Engineer: The target is a methylated-DNA--protein-cysteine methyltransferase from Candidatus Dojkabacteria, possibly a single domain of it: MSTASDAVFRSLRLVPKGRVVTYGQLASASGIKSARAVGRILHNNPNIETNPCHRVVFADGSLSESFAFGGFEAQYELLRSEGVFFSKNKVDLKISGYHFREVDGSPLS

The starting binder is a nanobody: DVQLVESGGGLVQPGGSLRLSCAASESIADILILAWYRQGPGEQRELVAVIFPTGFQSYADSVKGRFTISRDNAKNMVYLLMSNLRPEDTAVYYCNRGREPPWGQGTQVTVSS

In silico complex, binder last:
Amino acid sequence: MSTASDAVFRSLRLVPKGRVVTYGQLASASGIKSARAVGRILHNNPNIETNPCHRVVFADGSLSESFAFGGFEAQYELLRSEGVFFSKNKVDLKISGYHFREVDGSPLS
Amino acid sequence: DVQLVESGGGLVQPGGSLRLSCAASESIADILILAWYRQGPGEQRELVAVIFPTGFQSYADSVKGRFTISRDNAKNMVYLLMSNLRPEDTAVYYCNRGREPPWGQGTQVTVSS
Repeated sequence: MSTASDAVFRSLRLVPKGRVVTYGQLASASGIKSARAVGRILHNNPNIETNPCHRVVFADGSLSESFAFGGFEAQYELLRSEGVFFSKNKVDLKISGYHFREVDGSPLS
Repeated sequence: DVQLVESGGGLVQPGGSLRLSCAASESIADILILAWYRQGPGEQRELVAVIFPTGFQSYADSVKGRFTISRDNAKNMVYLLMSNLRPEDTAVYYCNRGREPPWGQGTQVTVSS
């Protein structure tokens, strides 16, 4: 497991049930320059129960057709069952978005 | 932790059917994802089907409409009913809770004309 991968999964584990973050938010929280690099790391997630990769969405709230554990439909079902709010098949980030915290408690993004 | 053991594979003609079984050593009632994967000769392991505790099911496009995943929580069993089998379905089939090692030995399905 790479250092970048460890950082991403560590940040991902902070995202609570019923909330989501974007790839960009996770990249920032993990010290990773590229949201695409985060996507590659998440695609190789060995354990969705420990590392809730289904809680990561695109900036507009849309879900991934290439979600590793069953594509768009699987990601949608997992998030819906957790109480995530959707508008027209996209996560409503105002209602269901999560904001990582800085060390001093301020919002990271 | 939970051990998953695959069985039910065999040699079958194109168009035939098989039911694969996956026996769990412990309760599967709360396992978030139970899945079947397959790996053909020289290929990477690919996701075939998933099933959630809610009964939600999802399938790879290549098997959609031909394969059905199911779970029996009372018996701690996961099944894959495969219908209208094709030569390209030839593979070792694995049952897993996500993508977590260790993988079982799998069960061989061979579809030959």

Where do they meet?

Analyst: On the target's helical residues H43, N44, E73, A74, E77 and L78, and its loop residues N45 to E49, H54 and A68 to G70. Numbering is sequential along each chain, without an antibody scheme. All structures and effects here are computed predictions, not measurements. Each candidate is compared with the reference, the best design so far.

Engineer: Binder framework-adjacent V50, in CDR2, grazes target F69. Does V50A make the binder stickier?

Analyst: No, it is predicted to be less sticky, and no reliable pose emerges. With so little direct contact, valine may matter by supporting neighboring binder side chains.

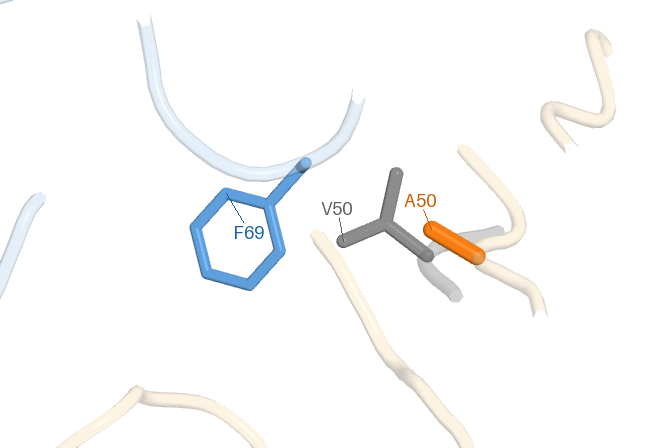
V50A near target F69, with the old side chain gray, the new one orange and target residues blue. In every panel, a dashed line is a polar contact in that particular model; some don't hold up in repeat predictions, and the text doesn't count them.

Engineer: Binder F52, in CDR2, rests against target A74, E77 and L78. What would you expect from F52L?

Analyst: Expect roughly unchanged binding, so the reference stays. Leucine retains only target L78, and binder T54 loses its hydrogen bond to target E77. A smaller hydrophobic group apparently suffices.

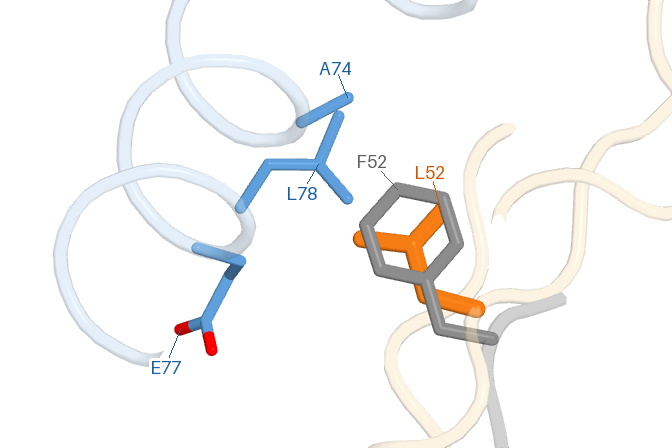
F52L with target A74, E77 and L78.

Engineer: In CDR1, binder L32 lies against target E49 and L78, and its backbone hydrogen-bonds to E49. What does L32N do to affinity?

Analyst: It sharply reduces predicted affinity, leaving no trustworthy pose. Asparagine offers the same backbone, so the likely trouble is a shorter, polar side chain facing the greasy target L78.

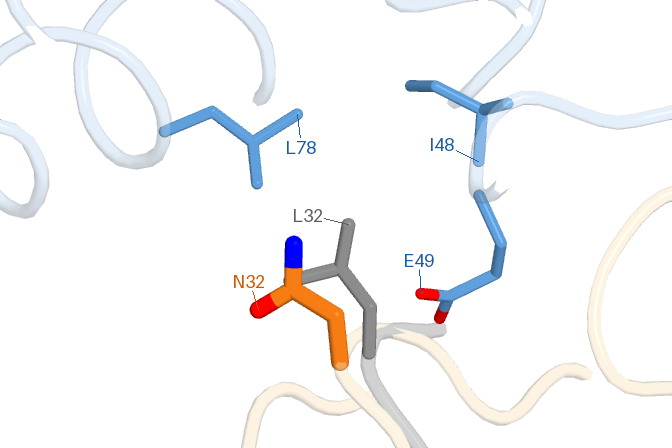
L32N with target I48, E49 and L78.

Engineer: Binder F56, in CDR2, covers target E73, A74 and E77. Is F56I an upgrade?

Analyst: No, a large predicted downgrade, with the pose uncertain. A flat ring can spread over alanine and the carbon stems of the glutamates, which branched isoleucine probably cannot match.

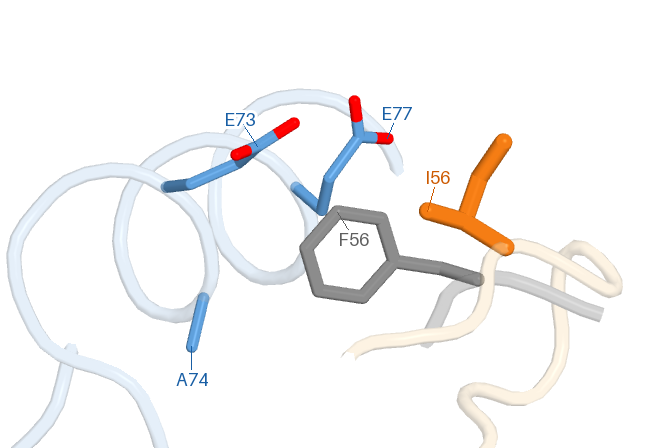
F56I with target E73, A74 and E77.

Engineer: Back to binder L32, against target E49 and L78. Does L32M weaken binding?

Analyst: No, predicted binding is about the same, and leucine stays. Methionine keeps both contacts and the backbone hydrogen bond, and adds target I48. Set beside asparagine, this suggests the position needs a hydrophobic chain, with some freedom in shape.

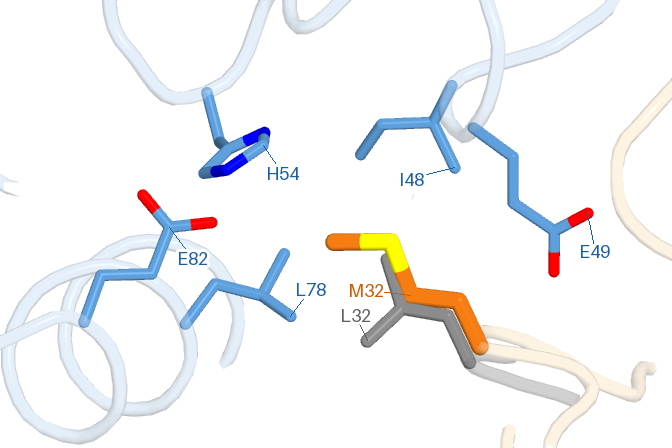
L32M with target I48, E49, H54, L78 and E82.

Engineer: In CDR3, binder E100 touches target N47 and hydrogen-bonds to it. Is the binder stickier with E100Q?

Analyst: Yes, stickier in the prediction, and this becomes the reference. Glutamine still touches target N47, though the hydrogen bond goes, as does binder R99's packing on target F69. Those losses don't explain a gain, but removing a negative charge near target E49 might.

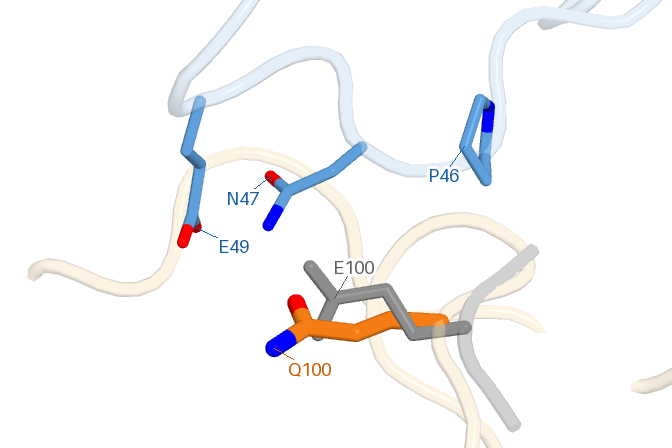
E100Q with target P46, N47 and E49.

Engineer: Next come L32W, F52M, F56L and Q100Y together. Binder L32 meets target E49 and L78, binder F52 and F56 share the helix around target E77, and binder Q100 meets target N47. What should I expect?

Analyst: Expect much weaker binding, with no dependable pose. Tryptophan may crowd its site, and losing the ring at binder position 56 echoes F56I, but no single change can be blamed.

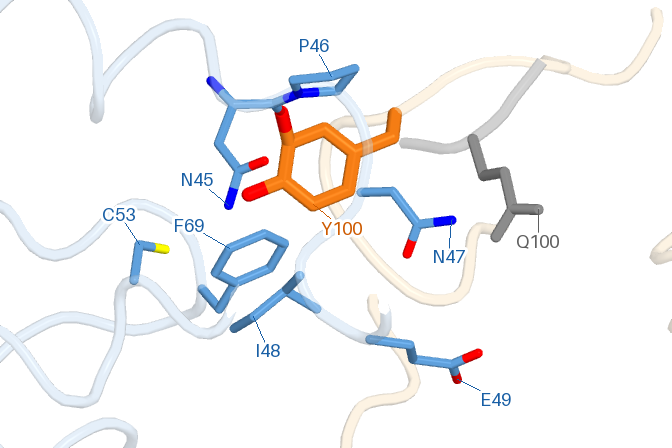
Q100Y with target N45, P46, N47, I48 and E49.

Engineer: Binder R97, in CDR3, forms a salt bridge with target E49. How does R97H affect affinity?

Analyst: It reduces predicted affinity. Histidine only brushes target E49, and binder L32 stops packing against that residue too. Shorter and mostly uncharged, histidine is probably a poor partner for the carboxylate.

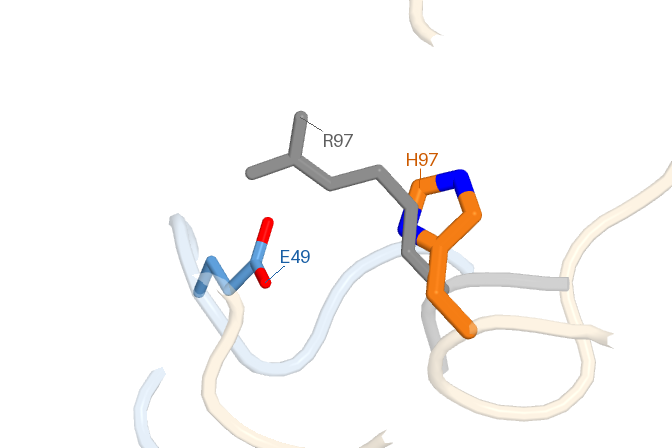
R97H with target E49.

Engineer: Binder F52 still sits on target A74, E77 and L78. Would F52R be an upgrade?

Analyst: No, a steep predicted downgrade, without a credible pose. Target E77 could in principle pair with arginine, but leucine's tolerance here suggests that nonpolar contact with target L78 matters more.

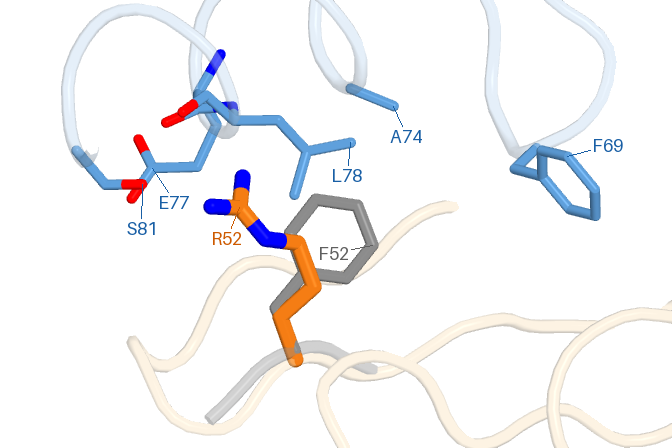
F52R laid onto the earlier design's pose, with target A74, E77 and L78.

Engineer: Binder R99, in CDR3, now only skims target H43, N44, P46 and F69. Does R99Q make a weaker binder?

Analyst: No, a much stronger one by prediction, and it becomes the reference. Glutamine hydrogen-bonds to the backbone of target H43 and N45 and lies against target F69. Its shorter, neutral side chain can both donate and accept hydrogen bonds, which seems to suit this exposed backbone.

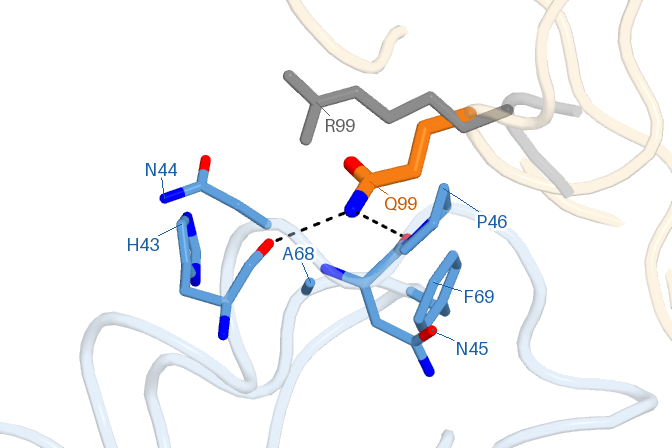
R99Q with target H43, N44, N45, P46 and F69.

Engineer: Binder P53, in CDR2, has no persistent target contact. Does P53E add stickiness?

Analyst: No, the candidate is predicted to be about equally sticky, so proline stays. Glutamate finds no lasting partner either, and presumably lies clear of the interface.

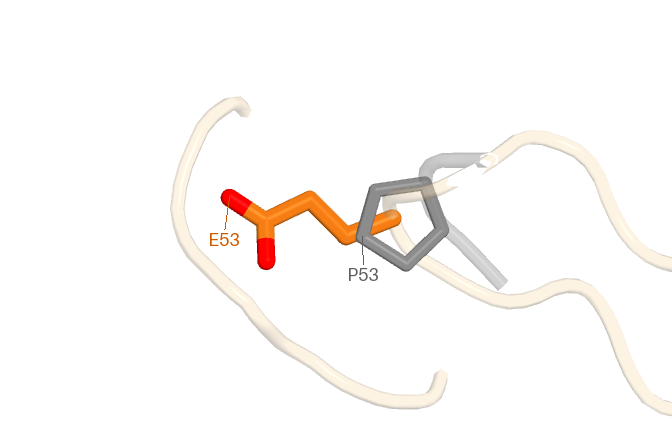
P53E, with no target residue close enough to be drawn.

Engineer: Binder I31, in CDR1, just grazes target E49. What would you expect of I31V?

Analyst: Expect much the same binding, and the reference holds. Valine makes the same glancing contact, so the extra carbon probably contributes little.

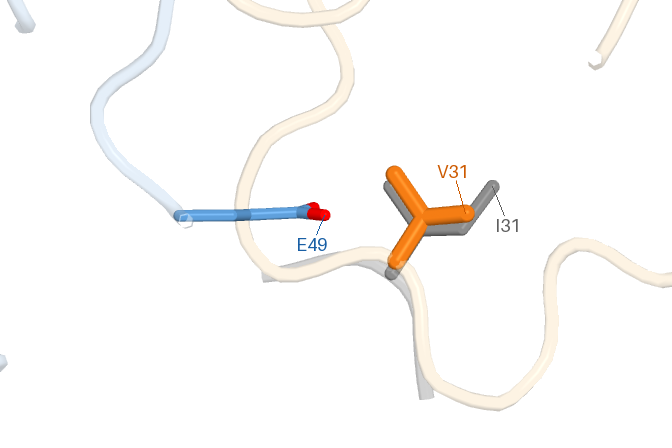
I31V with target E49.

Engineer: Take binder R97 again, salt-bridged to target E49. What does R97T do to affinity?

Analyst: It greatly reduces predicted affinity. Threonine makes no stable target contact, and binder Q99 loses both hydrogen bonds to the target backbone. The salt bridge may therefore also hold CDR3 in position.

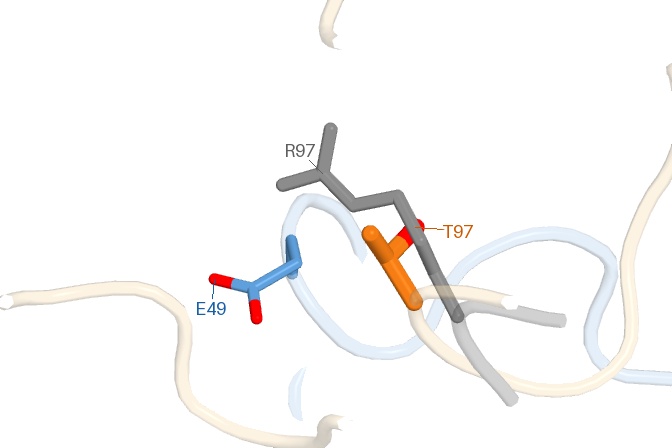
R97T with target E49.

Engineer: Binder I33, in CDR1, nestles against target I48 and F69. Is I33M an upgrade?

Analyst: No, a major predicted downgrade. Methionine touches the same two residues, and binder Q99 even gains a backbone-to-backbone hydrogen bond with target P46. The contacts don't explain the loss, though isoleucine's compact, branched shape may fit better.

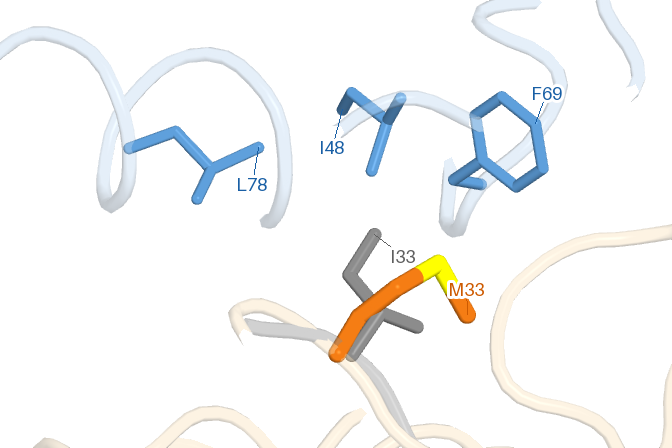
I33M with target I48, F69 and L78.

Engineer: Now F52L, T54S, Q57T and S58T, all in CDR2. Binder F52 contacts target A74, E77 and L78, and binder Q57 has no regular partner. Binder T54 hydrogen-bonds to target E77, and binder S58 to the backbone of target G70. Does this set weaken binding?

Analyst: No, predicted binding is stronger, and all four changes enter the reference. Binder L52 contacts target E77 and L78, and binder S54 keeps the hydrogen bond to E77. Binder T58 rests on target G70 instead of hydrogen-bonding, while binder T57 stays out of contact. The loop may sit better overall, but no one change earns the credit, and F52L alone is roughly neutral in the starting design.

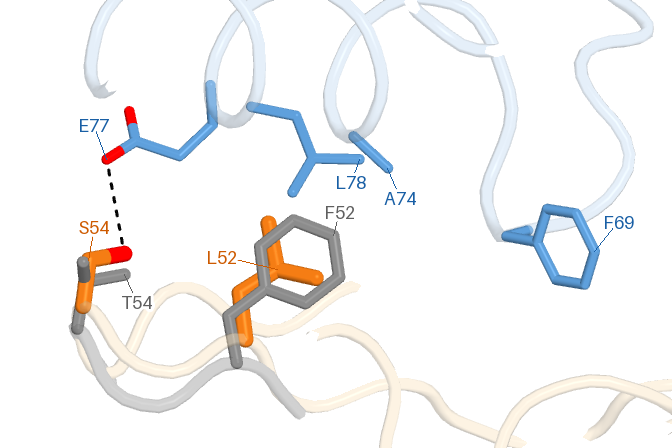
F52L and T54S with target F69, A74, E77 and L78.

Engineer: Consider L52M, F56D, T58I and G98Y together. Binder L52 touches target E77 and L78, binder F56 touches target E73 and E77, and binder T58 touches target G70. In CDR3, binder G98 skims target N45, P46 and F69. Is this candidate stickier?

Analyst: No, it is predicted to be far less sticky, and its pose is unresolved. Aspartate could be repelled by the two target glutamates, and tyrosine may not fit where glycine does, but the effects cannot be separated.

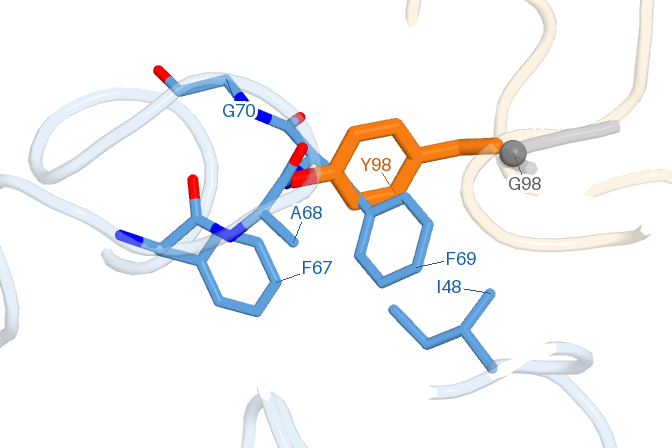
G98Y laid onto the earlier design's pose, with target I48, A68, F69 and G70.

Engineer: Binder I33 remains against target I48 and F69. What would you expect from I33Y?

Analyst: Expect weaker binding. Tyrosine keeps both contacts, and binder Q99 gains the backbone bond to target P46. However, binder framework residue L47 loses target F69, and binder Q100 loses a hydrogen bond it makes to target N47 in the reference. As with methionine, a longer side chain may disturb the fit.

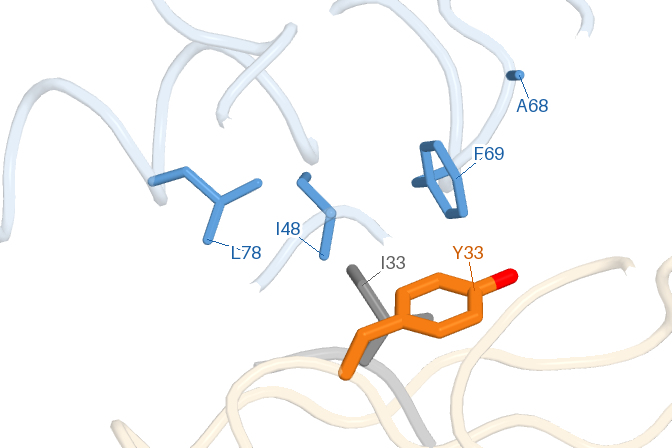
I33Y with target I48, A68, F69 and L78.

Engineer: Which design comes out best overall?

Analyst: The one carrying F52L, T54S, Q57T, S58T, R99Q and E100Q. It has a confidently modelled interface and is predicted to bind far better than the start: DVQLVESGGGLVQPGGSLRLSCAASESIADILILAWYRQGPGEQRELVAVILPSGFTTYADSVKGRFTISRDNAKNMVYLLMSNLRPEDTAVYYCNRGQQPPWGQGTQVTVSS

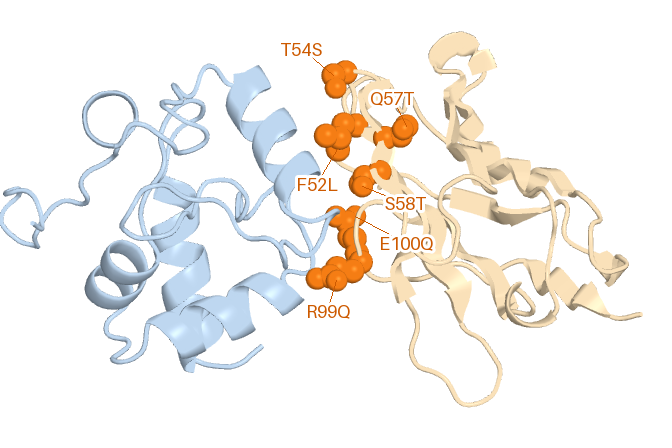
The final complex, with the target pale blue, the binder pale orange and side chains that differ from the start as orange spheres.

Engineer: So what does this target want from a binder?

Analyst: The predictions favor hydrophobic cover for target I48, F69 and L78, supplied by leucine or methionine at binder position 32, isoleucine at 33, leucine at 47, and leucine or phenylalanine at 52. Binder V50 is worth keeping, as is the ring of binder F56 over target E73 and E77. Small hydroxyl-bearing side chains suit binder positions 54 and 58, beside target E77 and G70.

In CDR3, they favor binder R97 paired with target E49, and neutral glutamines at binder positions 99 and 100 along target H43 to N47. Binder positions 31 and 53 look more forgiving. The predictions argue against asparagine at binder position 32, arginine at 52, longer side chains at 33, and giving up either the ring at 56 or the salt bridge at 97.